# Antibody design against a Methanogenium MoaD/ThiS family protein

The target, a MoaD/ThiS family protein from Methanogenium: MKITIRSFARFREIFGEARTIETTGDAKPKNVLYSLCEDEGCTELLFVPDGTLHPHITVMLNGKRLSARETEETTLTAGDVLVIYPPVSGG

The starting antibody Fv, numbered sequentially along each chain: VH: EVQLVESGPGLVKPSETLSLTCTVSRFSISYAGWTWIRQPPGKGLEWIGGINPFGKTHYSSWAKSRVTISVDTSKNQFSLKLSSVTAADTAVYYCARRQLDLITLVYYIDLWGQGTLVTVSS VL: DIQMTQSPSSLSASVGDRVTITCQSIKSSRFHFSGWYQQKPGKAPKLLIYEASILYSGVPSRFSGSGSGTDFTLTISSLQPEDFATYYCAGFYIRKGIWTFGQGTKVEIK

This is the structural model for those sequences.
């Protein structure tokens, strides 16, 4: 299935403004983002070593902000849009 | 205070493998990135490669085919192996701690070992 | 490959002089400035400034950094005898954390 990842602020410089990726039908937001970071060589920018997202990163799914638990438990569907923001520092 | 100490043979024969270990004290190696930098006599600093907290390694373009960096968390150490050495590999080798500012997404190297001279000579 | 170019490669100055060292990086959205390092003869480098302008803990206030984009400057407002050293700028590719150093600027005190 295909989903869209939109990246803002410094993440836009890393991942581009928007990209469509192919993923499995049981994909979770955290796993999709981890796989993207592994492909781009930048896992440390989004994740702590225990495999969780950095606490100040914002993830939205179709306009709804997800909690850390929701990034692990929500099943993505075709056409979903994930949005990521880095921690805010005004830049 | 956090300390980094390089150890290993100071003399390596041509074509053999240079092997160094960095021992980290008073800081868990799992919480930062770690890197090796070298400096040939009378020359500038040359980044060799590093390892991140996830165990992923990245190397300079010249190093990719000859270098392995690894971590031993049980000993709080990380290592450098550089194969097929020549006289051009004679340098002071530094290990260093590489940090990431999570707000600005800027990497910086904040702590360095004292360095160890490795001479490649027959 | 050369990703950062420092100017000048060497300089001589008197105690009390204002010293300026520049670093020019390649123009790429993926390449970012990390900071400035000082290396005294026979010693390991140490961090002076990171993120272009942030003074590292314990570094004297006579050191300052500025710049953005591709052009960065290290300034020593009043050169001291202990500032005899070689200075390096450094940068990295945001993906993978691949690093490079400038070629260095040797500061000699007359």
């Amino acid at each position: 299935m295909k989903i869209t990842i939109r990246s803002f602020a410094r993440f836009r410089e890393i991942f581009g403004e928007a990209r469509t990726i192919e993923t499995t039908g049981d994909a979770k937001p955290k796993n999709v983002l981890y796989s993207l970071c592994e492909d781009e060589g930048c896992t440390e920018l989004l994740f702590v070593p225990d495999g969780t997202l950095h606490p100040h990163i914002t993830v939205m799914l179709n306009g709804k902000r997800l909690s850390a638990r929701e990034t692990e438990e929500t099943t993505l569907t075709a056409g979903d849009v994930l949005v990521i923001y880095p921690p805010v520092s005004g830049g | 205070e956090v300390q980094l100490v390089e150890s290993g043979p100071g003399l390596v024969k041509p074509s053999e493998t240079l092997s160094l270990t960095c021992t980290v004290s008073r800081f868990s190696i799992s919480y930062a990135g770690w890197t090796w930098i070298r400096q040939p006599p009378g020359k500038g600093l040359e980044w060799i490669g590093g390892i991140n907290p996830f165990g992923k390694t990245h190397y300079s373009s010249w190093a990719k085919s000859r270098v392995t960096i690894s971590v031993d968390t049980s000993k709080n150490q990380f290592s450098l192996k550089l194969s097929s050495v020549t006289a051009a590999d004679t340098a002071v080798y530094y290990c260093a701690r590489r940090q990431l500012d999570l707000i600005t997404l800027v990497y910086y190297i904040d702590l360095w070992g004292q360095g160890t001279l490795v001479t490649v000579s027959s | 490959d050369i990703q950062m170019t420092q100017s000048p490669s060497s300089l001589s100055a008197s105690v009390g002089d204002r010293v300026t060292i520049t670093c020019q990086s390649i123009k790429s959205s993926r390449f970012h400035f990390s900071g400035w390092y000082q290396q005294k003869p026979g010693k390991a480098p140490k961090l002076l400034i990171y993120e272009a302008s942030i003074l590292y803990s314990g570094v004297p206030s006579r050191f300052s950094g500025s710049g953005s984009g591709t052009d960065f400057t290290l300034t020593i407002s009043s050169l001291q005898p202990e500032d005899f050293a070689t200075y390096y700028c450094a940068g990295f590719y945001i993906r993978k954390g691949i690093w490079t150093f400038g070629q260095g600027t040797k500061v000699e005190i007359k």

All structures and effects described here are computed predictions, and none has been confirmed by experiment.

1. The first candidate makes heavy R98Y, L100D and I103T in the starting design, our initial template. The predicted effect is strongly negative. In the template, heavy Arg98 forms a salt bridge with the target's Glu44, Leu100 rests against its Glu44 and Leu45, and Ile103 meets its Ser89. The candidate cannot be placed reliably, but trading a positive charge for a negative one near Glu44 is a plausible cause.

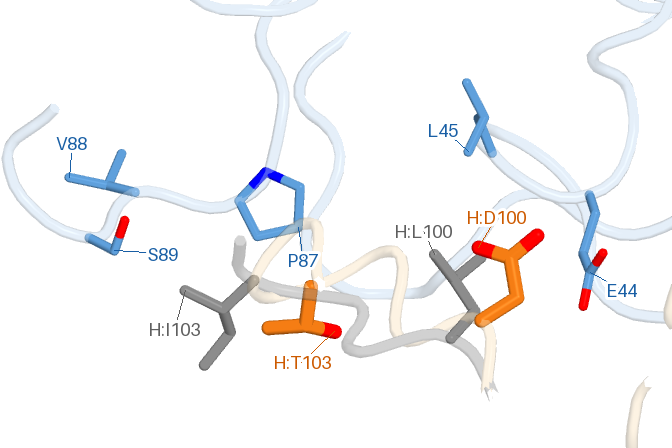
Heavy I103T and L100D, overlaid on the earlier pose near target Glu44, Leu45 and Ser89, with old side chains gray, new ones orange and target residues blue. In every panel, a dashed line is a polar contact in that particular model; the description keeps to bonds found in a majority of the models.

2. With heavy F54Y and L102V and light I94M, predicted binding is reduced. Heavy Phe54 lies across the target's Thr43, Glu44, Phe47, Val48 and Pro49. Tyrosine exchanges the packing on Phe47 and Val48 for hydrogen bonds to their backbone, which may be a poor trade. The other replacements keep their partners, while light Lys96 loses a backbone hydrogen bond to target Gly41.

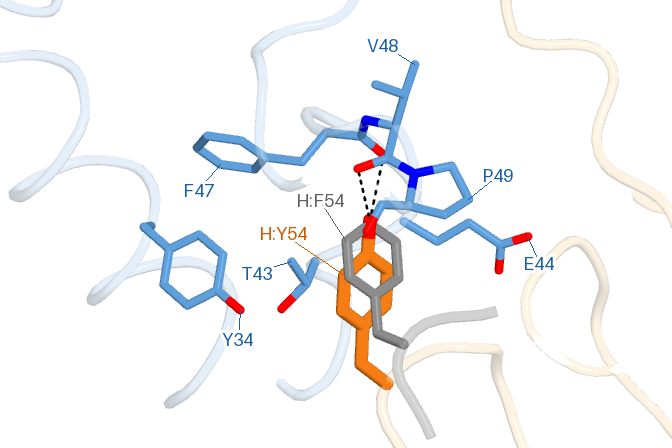
Heavy F54Y beside target Thr43, Glu44, Phe47, Val48 and Pro49.

3. Light S29R and R95K come next. Predicted affinity is higher, and this candidate becomes the template. Light Arg95 had hydrogen-bonded to the backbone of target Ile14 and paired with target Glu40. Lysine only packs against Glu40, and the new light Arg29 just grazes it. The benefit may lie nearby: light Arg30 takes over the salt bridge, while heavy Leu105 and Tyr107 gain contact with the target's Pro86 and Leu45, respectively.

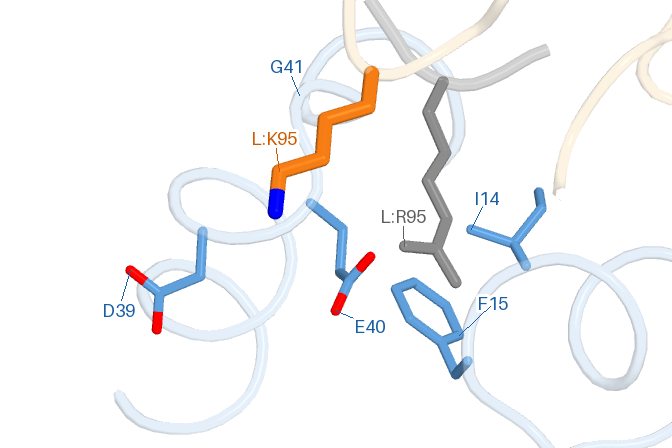
Light R95K near target Ile14 and Glu40.

4. Heavy P53T and L102I, together with light K96R, improve predicted binding and are all carried forward. Heavy Pro53 merely leaned on the target's Glu44. Threonine has a backbone NH and a hydroxyl, both absent from proline, and hydrogen-bonds to Glu44 through backbone and side chain. Heavy Asn52 and Tyr107 also engage that glutamate. This network is the likeliest explanation, since heavy 102 still sits on target His54 and light 96 makes no lasting contact.

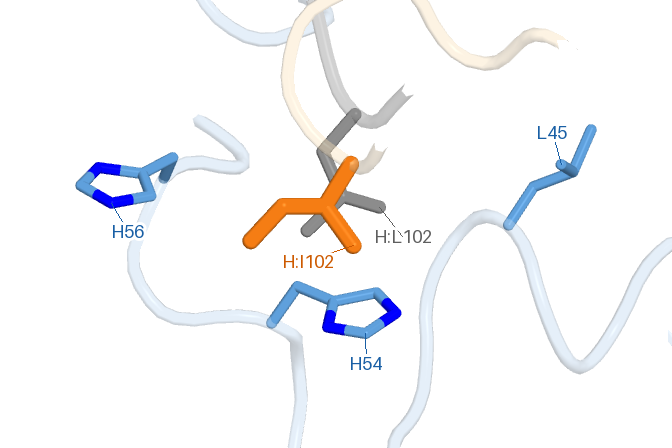
Heavy L102I beside target His54.

5. A candidate carrying heavy T53V and F54R is much less likely to bind, by the model. Valine resembles threonine in shape but lacks the hydroxyl, so its side chain can only pack against the target's Glu44 and Pro49, though the backbone bond survives. Heavy Arg54 hydrogen-bonds to target Tyr34 and leaves the Phe47 to Pro49 loop that phenylalanine covered. Either loss could matter.

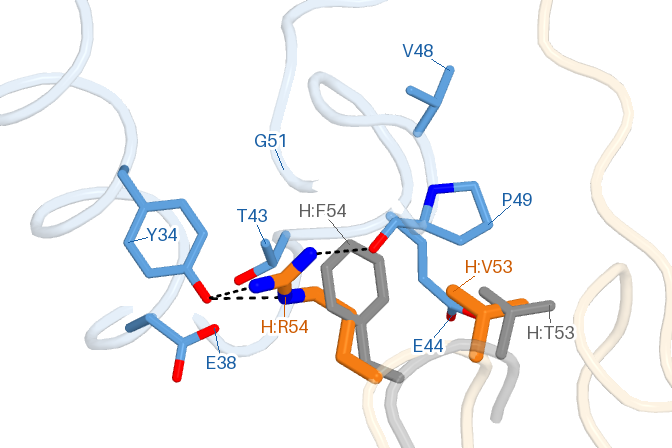
Heavy F54R and T53V near target Tyr34, Thr43, Glu44 and Pro49.

6. Pairing heavy F54Y with R98F sends predicted affinity far lower. The model finds no dependable arrangement, so the new contacts are unknown. Phenylalanine cannot supply the charge that heavy Arg98 offers target Glu44, and the earlier candidate with F54Y suffered less, which casts suspicion on the missing salt bridge.

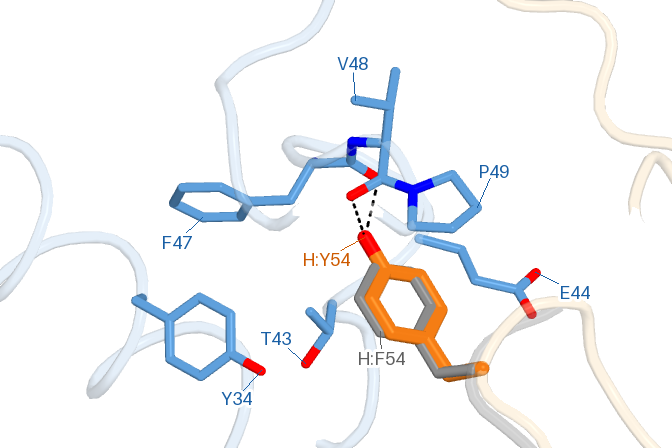
Heavy F54Y with target Thr43, Glu44 and Phe47 to Pro49.

7. For heavy V106S and light H32F, the predicted effect is positive, and both enter the template. Light His32 hydrogen-bonded to and packed against the target's Arg10. Phenylalanine gives up that bond but spreads across Arg10, Glu13 and Ile14, where a nonpolar ring probably suits the helix's exposed carbon atoms. Light Glu51 also gains a salt bridge to Arg10. Heavy 106 only brushes Arg10 before and after.

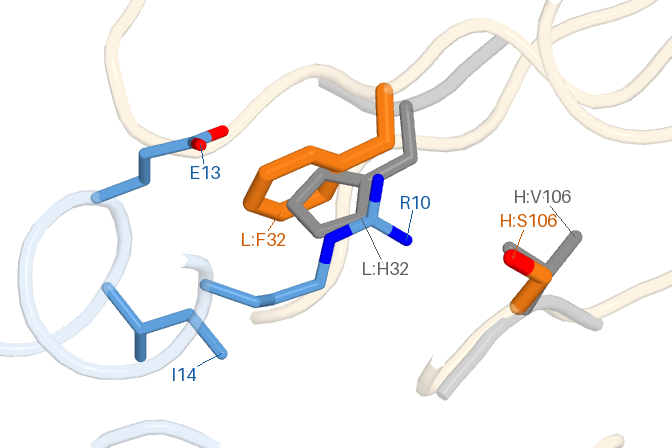
Light H32F and heavy V106S near target Arg10, Glu13 and Ile14.

8. Light I94W and K95V sharply reduce predicted binding. Light Ile94 touched the target's Cys42, and tryptophan reaches its Ile14 and Leu45 as well. However, heavy Tyr107 loses its contact with Leu45, perhaps crowded out by the large ring. Light Val95, short and uncharged, scarcely reaches target Glu40, where lysine had rested.

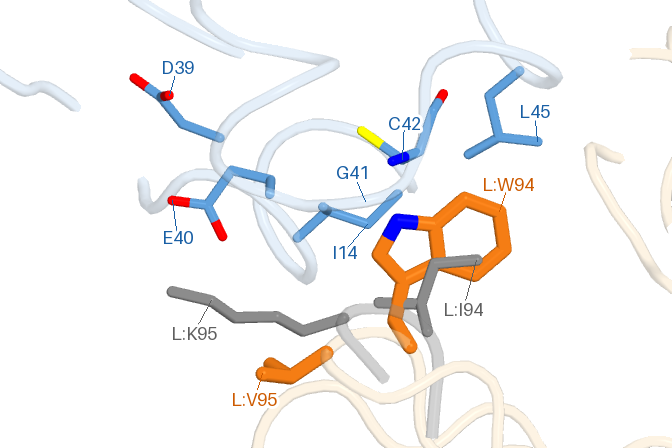
Light I94W and K95V near target Ile14, Glu40, Cys42 and Leu45.

9. Heavy F54I and L100Y join light R30T, and predicted affinity is lower. Heavy Ile54 keeps the target's Thr43 and Glu44 but falls short of its Phe47 to Pro49 loop. Light Thr30 cannot maintain the salt bridge to target Glu40. Heavy Tyr100 gains a hydrogen bond to the backbone of target Leu45, yet heavy Leu105 and Tyr107 lose theirs to Arg10 and Glu44. The losses apparently outweigh the gains.

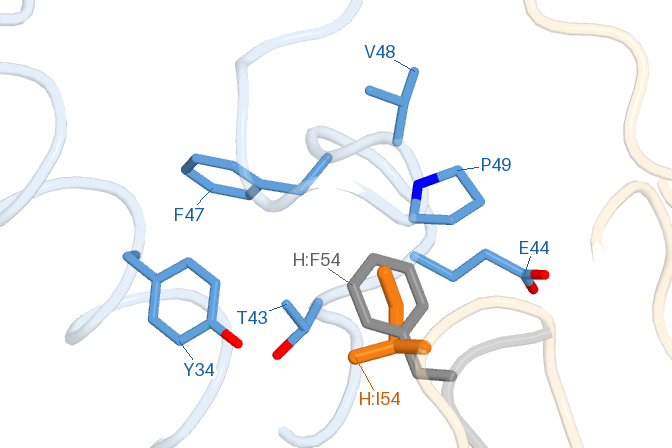
Heavy F54I beside target Thr43, Glu44 and Phe47 to Pro49.

10. The replacements light R30E and K95W have a strongly negative predicted effect. Light Arg30 paired with the target's Glu40, despite lying near its like-charged Arg19. Glutamate makes no stable contact, possibly because Glu40 repels it. Light Trp95 still packs against Glu40 but brings no positive charge, and light Glu51 loses its salt bridge to target Arg10.

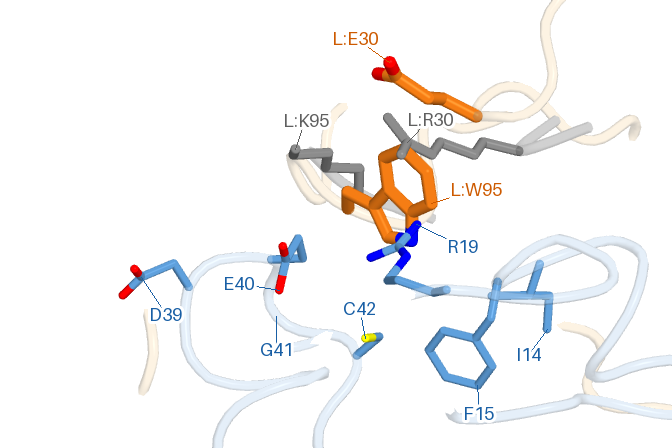
Light K95W and R30E near target Arg19 and Glu40.

11. Heavy R98E, with light R29S and I94V, leaves the design far less likely to bind, by the model. Heavy Glu98 drops away from the target's Glu44, and heavy Asn52 and Thr53 lose their hold on it too. Light Ser29 and Val94 stay on target Glu13 and Cys42, respectively. The charge reversal therefore looks the most probable cause, and Arg98 may support the wider network around Glu44.

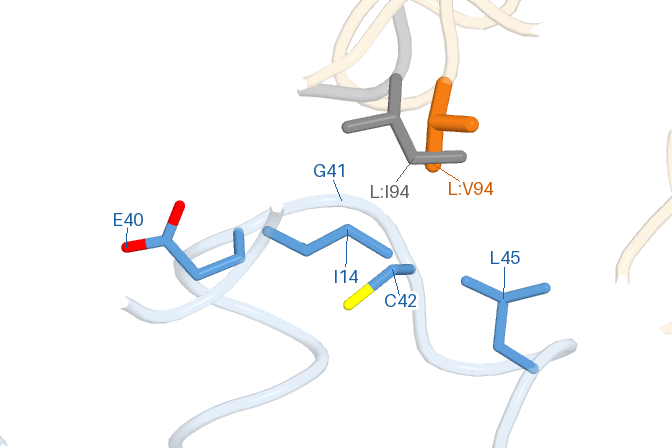
Light I94V near target Ile14, Cys42 and Leu45.

12. Predicted binding is greatly reduced by heavy N52K and F54Y. Lysine keeps asparagine's packing against target Glu44 and adds a hydrogen bond to the backbone of target Gly41. Tyrosine again bonds to the backbone of the target's Phe47 and Val48, but now packs on none of that loop. Lost nonpolar contact may contribute, although the contacts do not fully explain so large a drop.

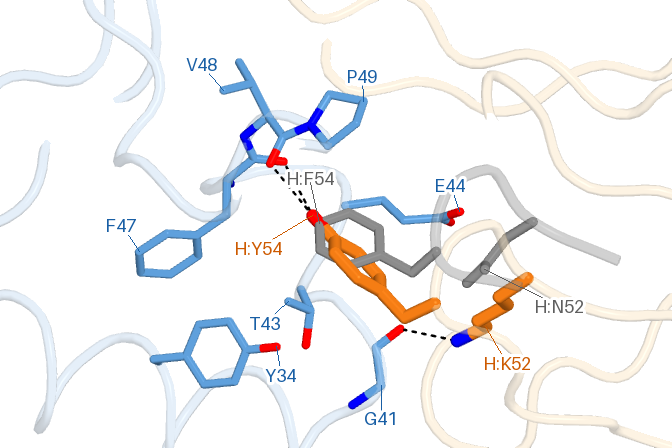
Heavy F54Y and N52K near target Gly41, Glu44, Phe47 and Val48.

13. With heavy T53D and light I94F, predicted affinity is much lower. Aspartate loses threonine's hydrogen bonding to the target's Glu44 and puts a negative charge beside it, which is probably repulsive. Light Phe94 extends from target Cys42 to Ile14 and Leu45, as tryptophan did, and again the broader contact fails to rescue the candidate.

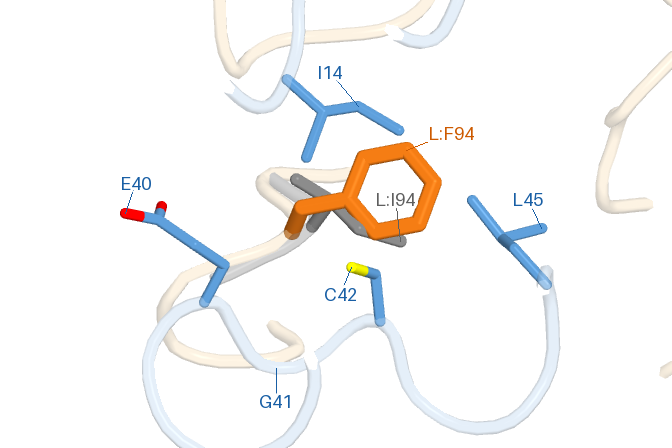
Light I94F near target Ile14, Cys42 and Leu45.

14. Combining heavy T53N with light F32Q gives a large negative predicted effect. Heavy Asn53 is polar, yet it retains only the backbone bond to target Glu44, and heavy Tyr107 loses its bond there too. This suggests that the position of threonine's hydroxyl matters. Light Gln32 touches target Arg10 but gives up the ring's coverage of Glu13 and Ile14.

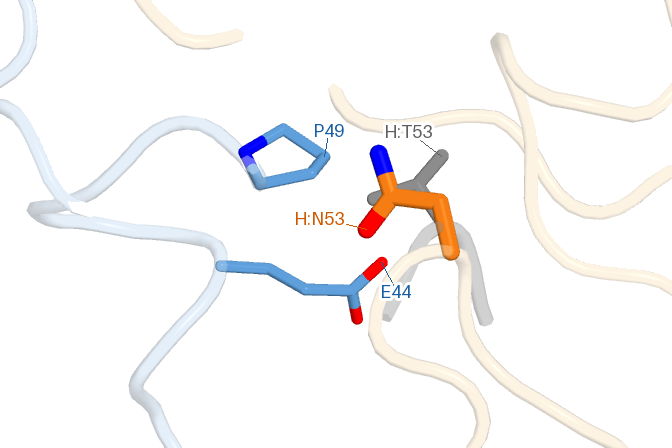
Heavy T53N beside target Glu44 and Pro49.

15. Light R29S and R30K leave predicted binding essentially unchanged, and the template stays as it is. Light Lys30 preserves the salt bridge to target Glu40, without arginine's close approach to target Arg19. Light Ser29 gives up most of the packing on target Glu13. Either positive residue seems to serve at light 30, while light 29 appears to matter little.

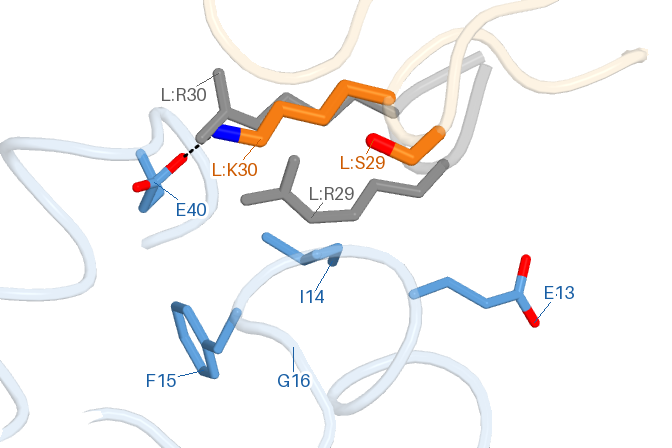
Light R30K and R29S near target Glu13 and Glu40.

16. Light R29S, paired with light F32H, lowers predicted affinity. Light Ser29 no longer holds target Glu13, and light His32 only skims target Arg10, leaving Glu13 and Ile14. Heavy Leu105 and Tyr107 also lose their hydrogen bonds to the target's Arg10 and Glu44. Since R29S was tolerated in the previous candidate, losing phenylalanine is the likelier cause.

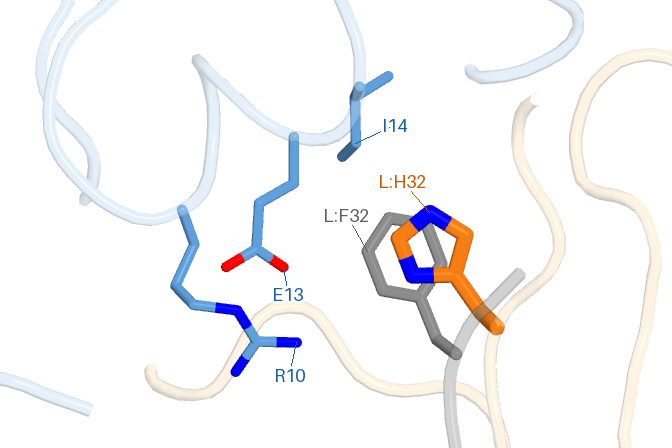
Light F32H beside target Arg10, Glu13 and Ile14.

The best design overall is candidate 7, with a confidently modelled interface and much higher predicted affinity than the start. It carries heavy P53T, L102I and V106S and light S29R, H32F, R95K and K96R.

Its sequence: VH: EVQLVESGPGLVKPSETLSLTCTVSRFSISYAGWTWIRQPPGKGLEWIGGINTFGKTHYSSWAKSRVTISVDTSKNQFSLKLSSVTAADTAVYYCARRQLDIITLSYYIDLWGQGTLVTVSS VL: DIQMTQSPSSLSASVGDRVTITCQSIKSRRFFFSGWYQQKPGKAPKLLIYEASILYSGVPSRFSGSGSGTDFTLTISSLQPEDFATYYCAGFYIKRGIWTFGQGTKVEIK

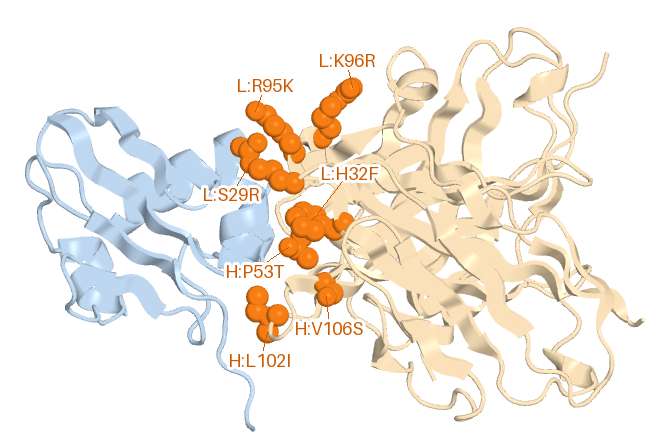
The final complex, with the target pale blue, the binder pale orange and side chains that differ from the start shown as orange spheres.

Because the replacements came in groups, preferences at single positions remain inferences. Above all, the predictions favor surrounding the target's Glu44 with a positive charge at heavy Arg98 and hydrogen bond donors at heavy Thr53 and Tyr107. They also favor nonpolar rings at heavy Phe54, over the target's Thr43, Glu44 and Phe47 to Pro49, and at light Phe32, over its Arg10, Glu13 and Ile14. Heavy Leu100 and Leu105 supply aliphatic packing on target Leu45, with Leu105 also reaching Arg10, Phe11 and Pro87. Target Glu40 suits arginine or lysine at light 30, with light Lys95 alongside, while target Arg10 pairs with light Glu51.

The predictions disfavor acidic side chains facing Glu44 or Glu40, removing heavy Arg98 or Thr53, and bulky aromatics at light 94. They also argue against trading the packing of either phenylalanine for polar contacts, even when that adds a hydrogen bond.